A minibinder for a cyanobacterial response regulator

The target is a response regulator receiver protein from Cyanophyceae.

Target sequence: MNKVLVVDDSLTDRKVVSAYLEQAGLTVLDASSAEEAMDKLTQYQPSLIVLDVVMGGKSGFEMCRTLKAEQSTKPIPIILCSSKSTEADKMWGNVVGADAYLTKPVNRDELINKVKQLINR

Starting binder sequence: QTYTRQDLKNIIEESKRFLKEPGPTEEEYEKIYVKQAKVYLYFQKNLDPGDKEGIRLLDELLDLGLAIWDQYVEAFR

Predicted complex (target, then binder):
């Protein structure tokens, strides 16, 4: 079924995003780091990833680059989320292959609309 | 806007110099970061898939861009 992987090293931010997705009827998998998320991707095949950009350790940009370079994960839509959302940051979301870029704090309707668009395309 | 192979080489060298000279302002980070993205996106769309040297240069630009982003975040977050 439609599982969404949420990757964010902030417990508060991760819980907010996860709650929005669950309220929309989606099953959520959580990860608190790029490393934990990559490990879960060996076990699960989510329909979409919501990925924080600014994380300790490997950044969301680097993780997105990695996932879009590998055939097994390349098809999975990736939404980047960040409190850092200048025009340049959004351009770099495009550079690394992200399917969308959302600004924190995350707006519920914007998130759910983007998720529905990307999962159903 | 179009870019040449020399433009690609130039931004790579500018990026290497930028990483060696720490202490830039937020505006200086944004300027190089925007230029890197514009050049990258142009060549990502327009580079011949058989152009192995061009692909190598584009991969190098991506690595440099991510390194500069990491430096910016460390300095200003």
């Amino acid at each position: 079924m439609n599982k969404v992987l949420v990757v964010d090293d902030s417990l508060t931010d991760r819980k907010v995003v996860s709650a929005y997705l669950e309220q929309a009827g989606l099953t959520v998998l959580d990860a608190s780091s790029a490393e934990e998320a990559m490990d879960k991707l060996t076990q699960y095949q989510p329909s979409l990833i919501v990925l924080d950009v600014v994380m300790g350790g490997k950044s969301g940009f680097e993780m997105c680059r990695t996932l879009k370079a590998e055939q097994s994960t390349k098809p999975i839509p990736i939404i980047l989320c960040s409190s850092k959302s200048t025009e340049a940051d959004k351009m770099w979301g495009n550079v690394v292959g992200a399917d969308a870029y959302l600004t924190k704090p995350v707006n519920r309707d914007e998130l759910i609309n983007k998720v529905k668009q990307l999962i159903n395309r | 806007q179009t870019y040449t192979r020399q433009d690609l080489k130039n931004i790579i060298e500018e990026s290497k110099r930028f990483l060696k000279e720490p202490g830039p302002t937020e505006e200086e980070y944004e300027k190089i970061y925007v230029k890197q993205a514009k050049v990258y996106l142009y060549f990502q769309k327009n580079l011949d898939p058989g152009d192995k040297e061009g692909i190598r240069l584009l991969d190098e630009l991506l690595d440099l861009g991510l390194a500069i982003w990491d430096q910016y975040v460390e300095a200003f977050r």

All structures and effects on binding described here are computed predictions, not measurements.

The first trial is Y40A, in the binder's second helix, and its predicted effect on binding is favorable. Alanine still touches the target's Val95, as tyrosine does. The binder's Gln44 and Leu62 now reach that valine too, and Gln44 hydrogen-bonds to its backbone, so removing the ring may let the neighbors settle closer. This variant becomes the parent, the design on which further mutations are made and against which they are judged.

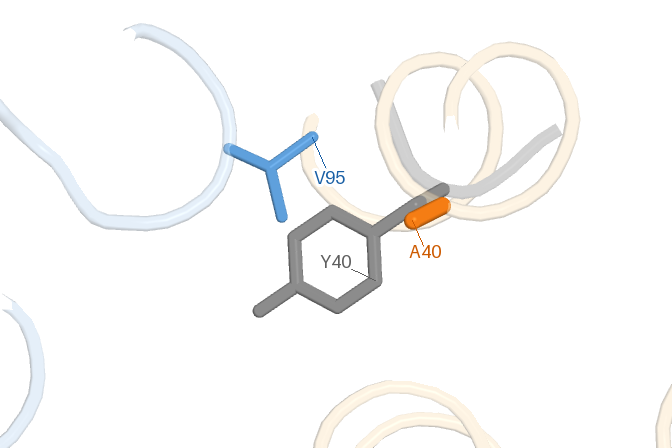
Y40A beside target Val95, with the old side chain gray, the new one orange and the target blue. Each close-up shows one of several predicted models, with close polar atoms joined by dashes; the text counts only contacts that most of the models share.

The Q44K+W69F variant's computed affinity is higher than the parent's. Lys44 stays against target Val95 and hydrogen-bonds to both the backbone and side chain of Asn94. In the third helix, Phe69 keeps tryptophan's contacts with target Val53, Phe61 and Lys84, trading Val54 and Asp89 for Ser59, while the binder's Val73 takes over Val54. Either mutation could account for the gain, and both are carried forward.

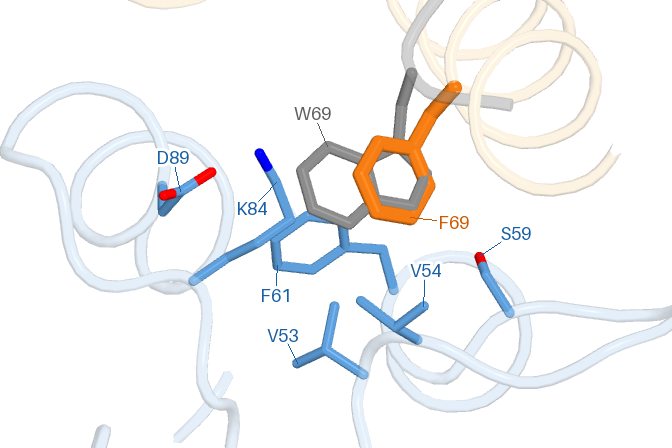
W69F among target Val53, Val54, Ser59, Phe61, Lys84 and Asp89.

The predicted consequence of Y33M+F69H is roughly preserved binding. Met33 lacks tyrosine's hydrogen bond to target Asp89, and His69 touches only target Phe61. A new salt bridge from binder Glu26 to target Lys84 may offset these losses. The parent stays.

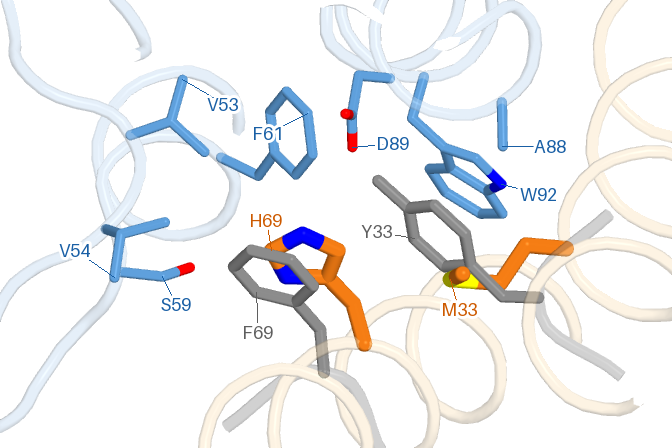
Y33M+F69H with target Val53, Phe61, Ala88, Asp89 and Trp92.

After Q6E, the binder is expected to bind much as before. Neither side chain at this first-helix position makes steady contact with the target, and the mutation is set aside.

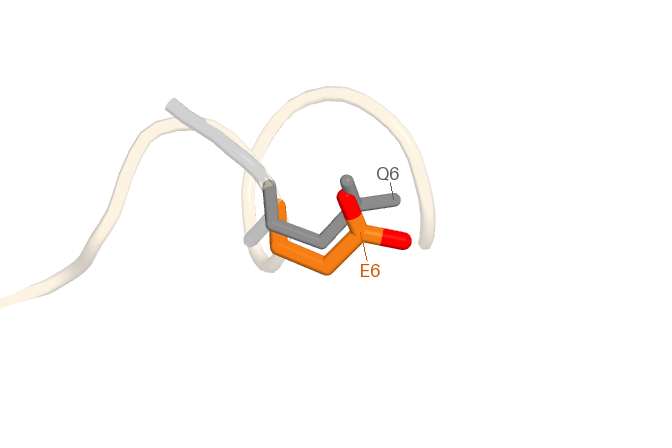
Q6E, with no target residue near enough to draw.

The modelled effect of F69L+V73M on binding is detrimental. Of phenylalanine's four target partners, Leu69 retains only Phe61. Met73 spreads onto target Val53 and Ser59, but binder Leu66 leaves target Trp92. Two aliphatic chains may fill this patch less well than a ring does, although their separate effects are unknown. Both are dropped.

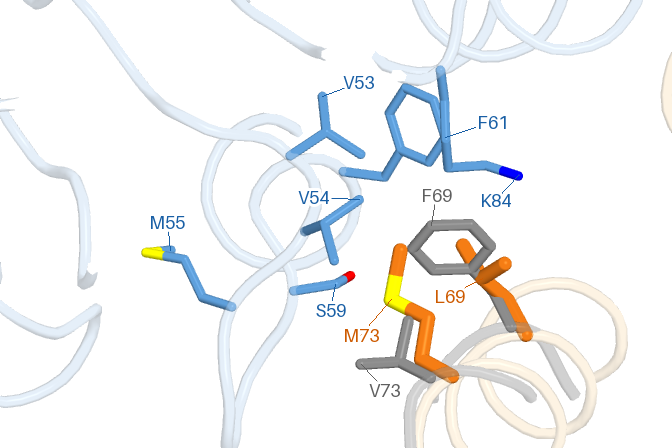
F69L+V73M near target Val53, Val54, Ser59, Phe61 and Lys84.

The L62Q variant's predicted affinity is about the same as the parent's. Glutamine lies against target Arg65, Trp92 and Val95 just as leucine does, which suggests that this third-helix site accepts a polar chain of similar size. Leucine is retained.

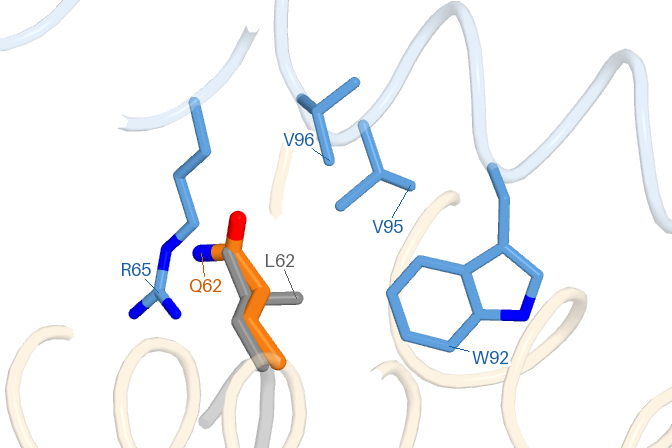
L62Q beside target Arg65, Trp92, Val95 and Val96.

R77Y results in essentially unchanged computed binding. The binder's last residue gives up a salt bridge to target Asp9 but still touches Val54. Binder Glu30 meanwhile pairs with target Lys84, perhaps in compensation. The parent stands.

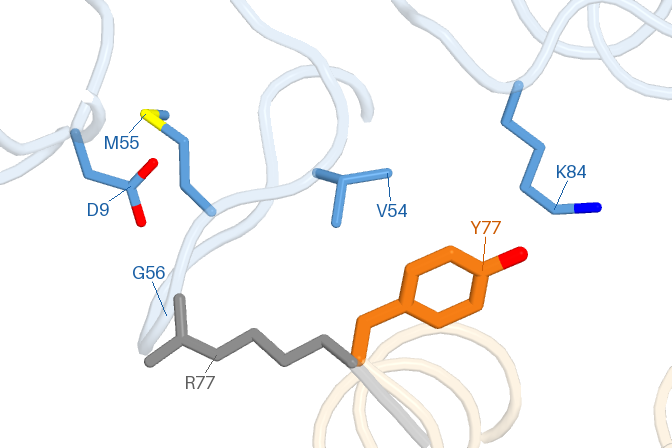
R77Y near target Asp9, Val54 and Lys84.

After A37Y+F69E, the binder is predicted to bind far more loosely. Glu69 forms a salt bridge with target Lys84, but abandons Val53, Ser59 and Phe61 and sits near the like charge of Asp89. Tyr37 meets the same residues as alanine, while the binder's Tyr33 loses its hydrogen bonds to target Asp89 and Trp92. Charge in a largely nonpolar patch and crowding at position 37 are both plausible causes. Neither mutation is kept.

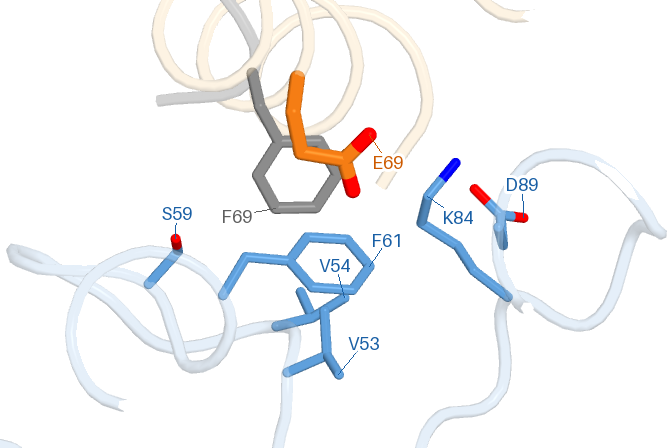
F69E among target Val53, Ser59, Phe61, Lys84 and Asp89.

The predicted effect of A37M alone is strongly detrimental. Ala37, in the second helix, sits against target Ala88, Met91 and Trp92. Methionine loses Ala88, and the hydrogen bond from the backbone of binder Tyr33 to Trp92 disappears. Binder Lys38 and Leu66 also part from Met91 and Trp92, respectively. The longer chain probably props the surfaces apart, and alanine stays.

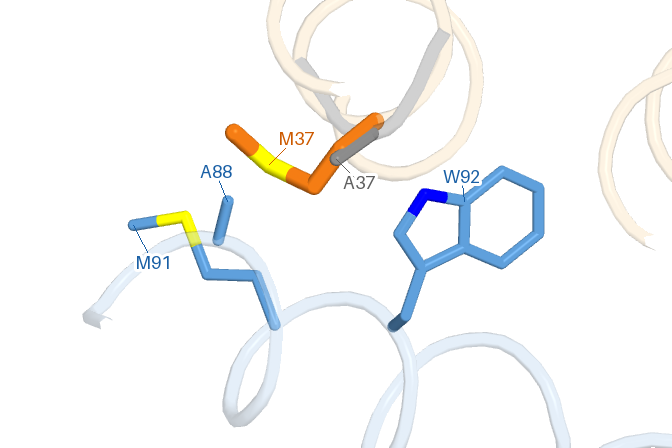
A37M against target Ala88, Met91 and Trp92.

The D59E variant's modelled affinity is close to the parent's. Both acids form a salt bridge with target Arg65 and hydrogen-bond to it through their backbone, so the extra methylene seems easily accommodated. Aspartate remains.

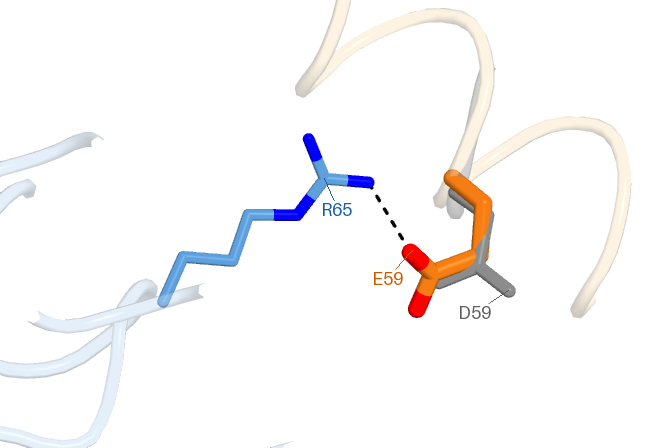
D59E beside target Arg65.

The computed consequence of Y33R+Q36G is strengthened binding. Arg33 replaces tyrosine's hydrogen bond to target Asp89 with a salt bridge, while keeping the contacts with Ala88 and Trp92. Gly36 nearly loses touch with Trp92, and binder Glu30 gains hydrogen bonds to target Thr86 and the Ala88 backbone, despite nearing the like charge of Glu87. Arginine appears well suited here, offering a charged tip to the acid and a nonpolar stem to its neighbors. Both mutations enter the parent.

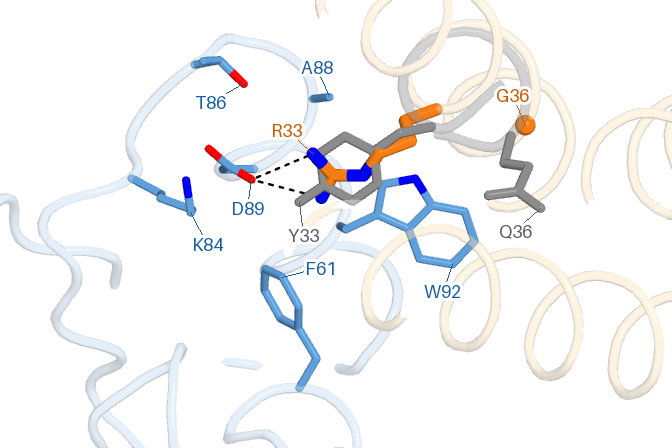
Y33R+Q36G with target Thr86, Ala88, Asp89 and Trp92.

After G65L, the binder is expected to bind more loosely. Gly65, in the third helix, only grazes target Trp92. Leucine makes fuller contact, but binder Arg33 no longer rests on that ring, and binder Leu62 leaves target Val95. The added bulk seems to displace more useful contacts, and glycine is retained.

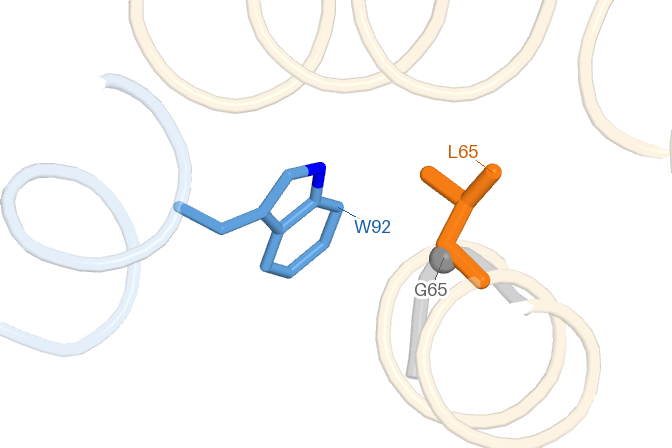
G65L beside target Trp92.

The predicted effect of V34L+L61A on binding is about neutral. Leu34 meets target Glu87, Ala88 and Met91, as valine does, and position 61 hardly reaches target Trp92 with either side chain. The parent is unchanged.

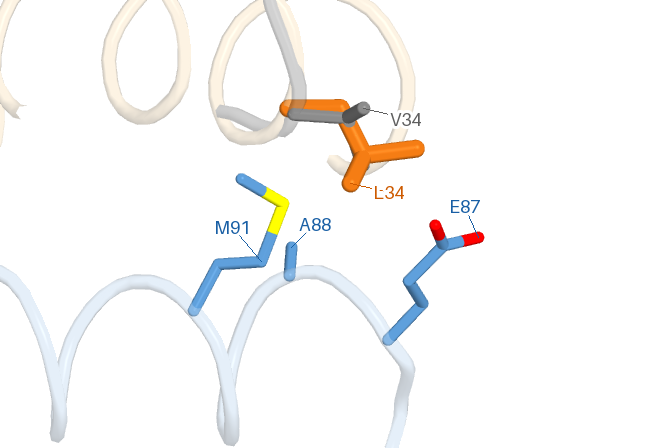
V34L near target Glu87, Ala88 and Met91.

The A40S+L61T variant's computed affinity roughly matches the parent's. Serine, small like alanine, preserves the contact with target Val95, while Thr61 stays at the fringe of target Trp92. Both sites apparently tolerate a hydroxyl group, but neither mutation is adopted.

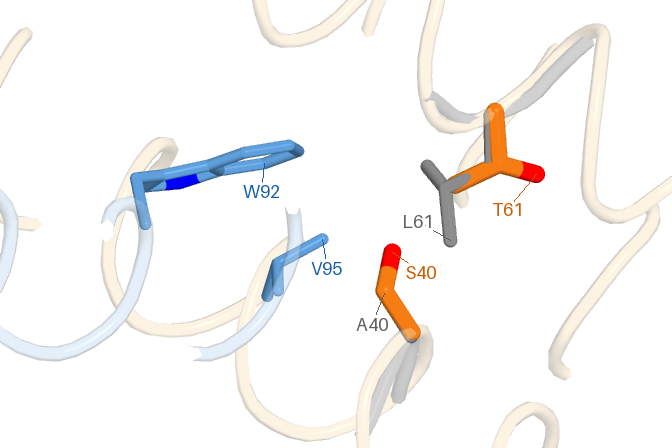
A40S+L61T with target Trp92 and Val95.

E30K+F69L results in greatly weakened predicted binding. Lys30 has no steady target contact, forfeiting glutamate's hydrogen bonds to target Thr86 and Ala88. Leu69 again holds only target Phe61, losing Val53 and Ser59. Both variants containing Leu69 thus fare worse, which casts suspicion on it without isolating its effect. The pair is discarded.

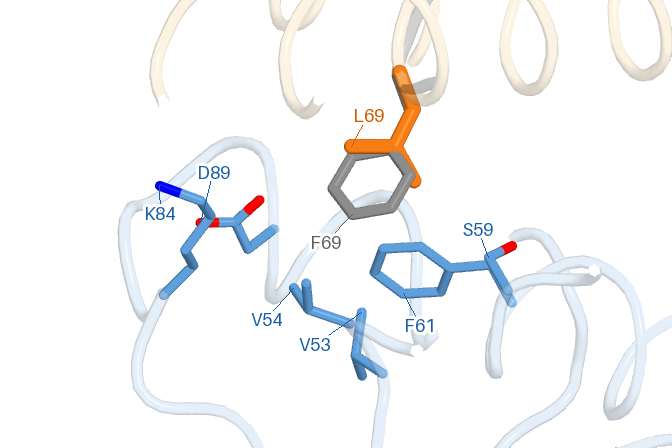
F69L among target Val53, Val54, Ser59 and Phe61.

After L62E+R77M, the binder is predicted to bind about as before. Glu62 stays against target Arg65 and Val95 and adds a salt bridge to the arginine, while Met77 lies on target Val54 and Lys84. The contacts do not explain why these additions bring no clear gain. The parent stays.

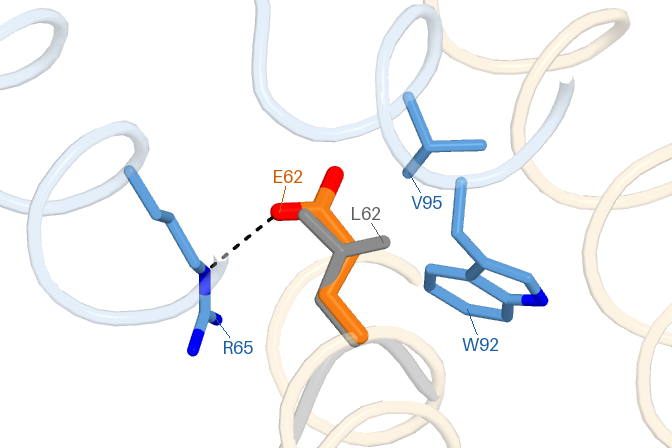
L62E beside target Arg65, Trp92 and Val95.

The modelled effect of A37M+L41S on binding is severely detrimental. Met37 extends to target Val95, but binder Arg33 loses both its packing and its backbone hydrogen bond with target Trp92. Ser41 scarcely reaches target Asn94 and Val95, which leucine covers. Since A37M alone is very damaging in an earlier parent, the cost of Ser41 is uncertain. Both are dropped.

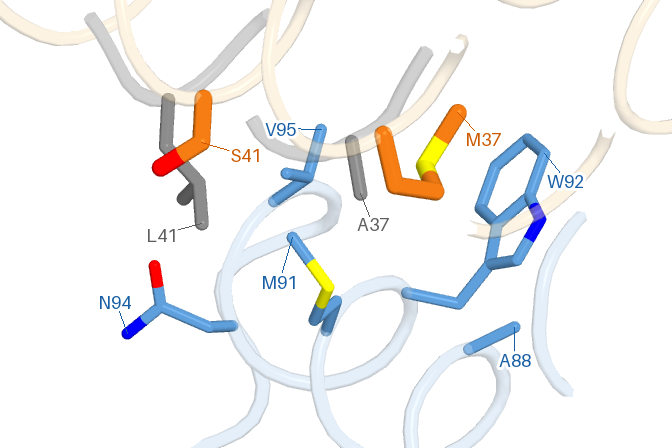
A37M+L41S with target Met91, Trp92, Asn94 and Val95.

The V34K variant's predicted affinity is much the same as the parent's. Lysine keeps valine's three partners and adds a salt bridge to target Glu87, whose benefit may be cancelled by the cost of shedding water from the charges. Valine remains.

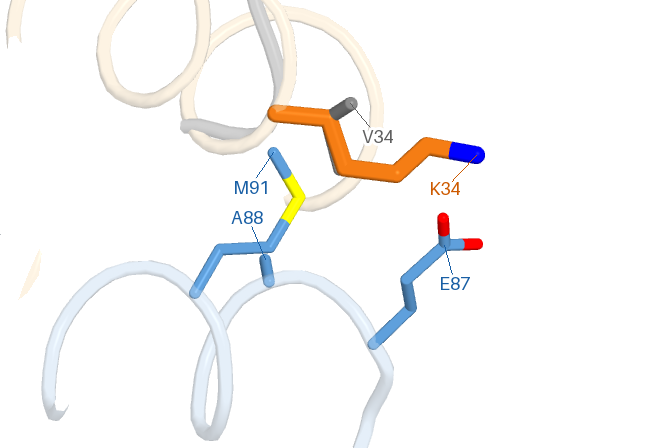
V34K near target Glu87, Ala88 and Met91.

The computed consequence of G36Q is largely preserved binding. The restored glutamine rests on target Trp92 to no evident advantage, and Gly36 stays. Because this reversal leaves Arg33 in place, it points to Y33R as the source of the gain from Y33R+Q36G.

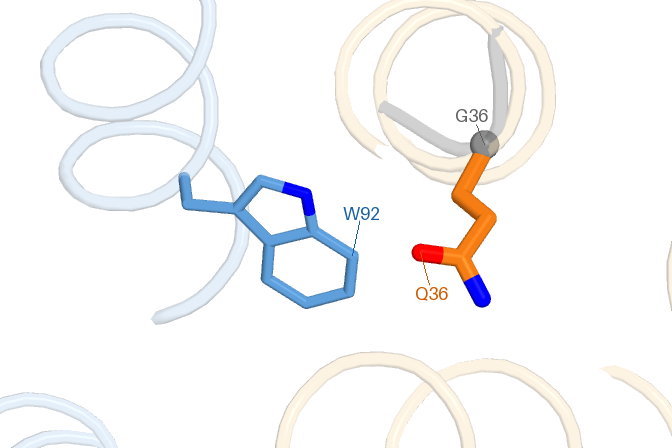
G36Q beside target Trp92.

The best design of the series carries Y33R+Q36G+Y40A+Q44K+W69F. Its predicted binding is far better than that of the starting design, and its interface is modelled with confidence.

Final binder sequence: QTYTRQDLKNIIEESKRFLKEPGPTEEEYEKIRVKGAKVALYFKKNLDPGDKEGIRLLDELLDLGLAIFDQYVEAFR

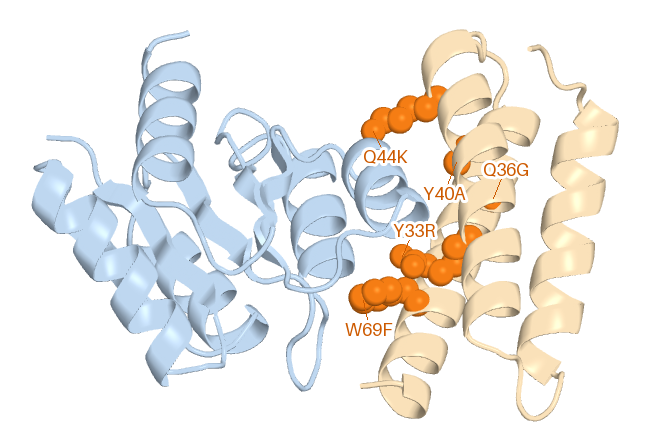
The whole final complex, with the target pale blue, the binder pale orange and the side chains that differ from the start as orange spheres.

The predictions favor a binder whose second and third helices fit closely around the target's Met91, Trp92 and Val95. That fit appears to need small binder residues: alanine at 37, alanine or serine at 40, and glycine at 65. Around them, the binder's Val34, Lys38, Leu41 and Leu62 supply packing. At the target's Val53, Ser59 and Phe61 patch, the best variants have phenylalanine at binder position 69, with Leu66, Tyr72 and Val73 making contacts nearby. Histidine at 69 is tolerated in one pairing.

Among polar contacts, the best supported is binder Arg33 opposite target Asp89. The favored design also sets Glu30 against target Thr86, Lys44 against the backbone of target Asn94 and Val95, and Asp59 and Asp63 against target Arg65. Binder positions 34, 36, 61, 62 and 77 accept varied chemistry, and added salt bridges at 34 or 62 bring no clear benefit. The predictions most clearly disfavor bulk at 37, 40 and 65. They also argue against leucine or glutamate at 69 and lysine at 30, though only on the evidence of paired mutations.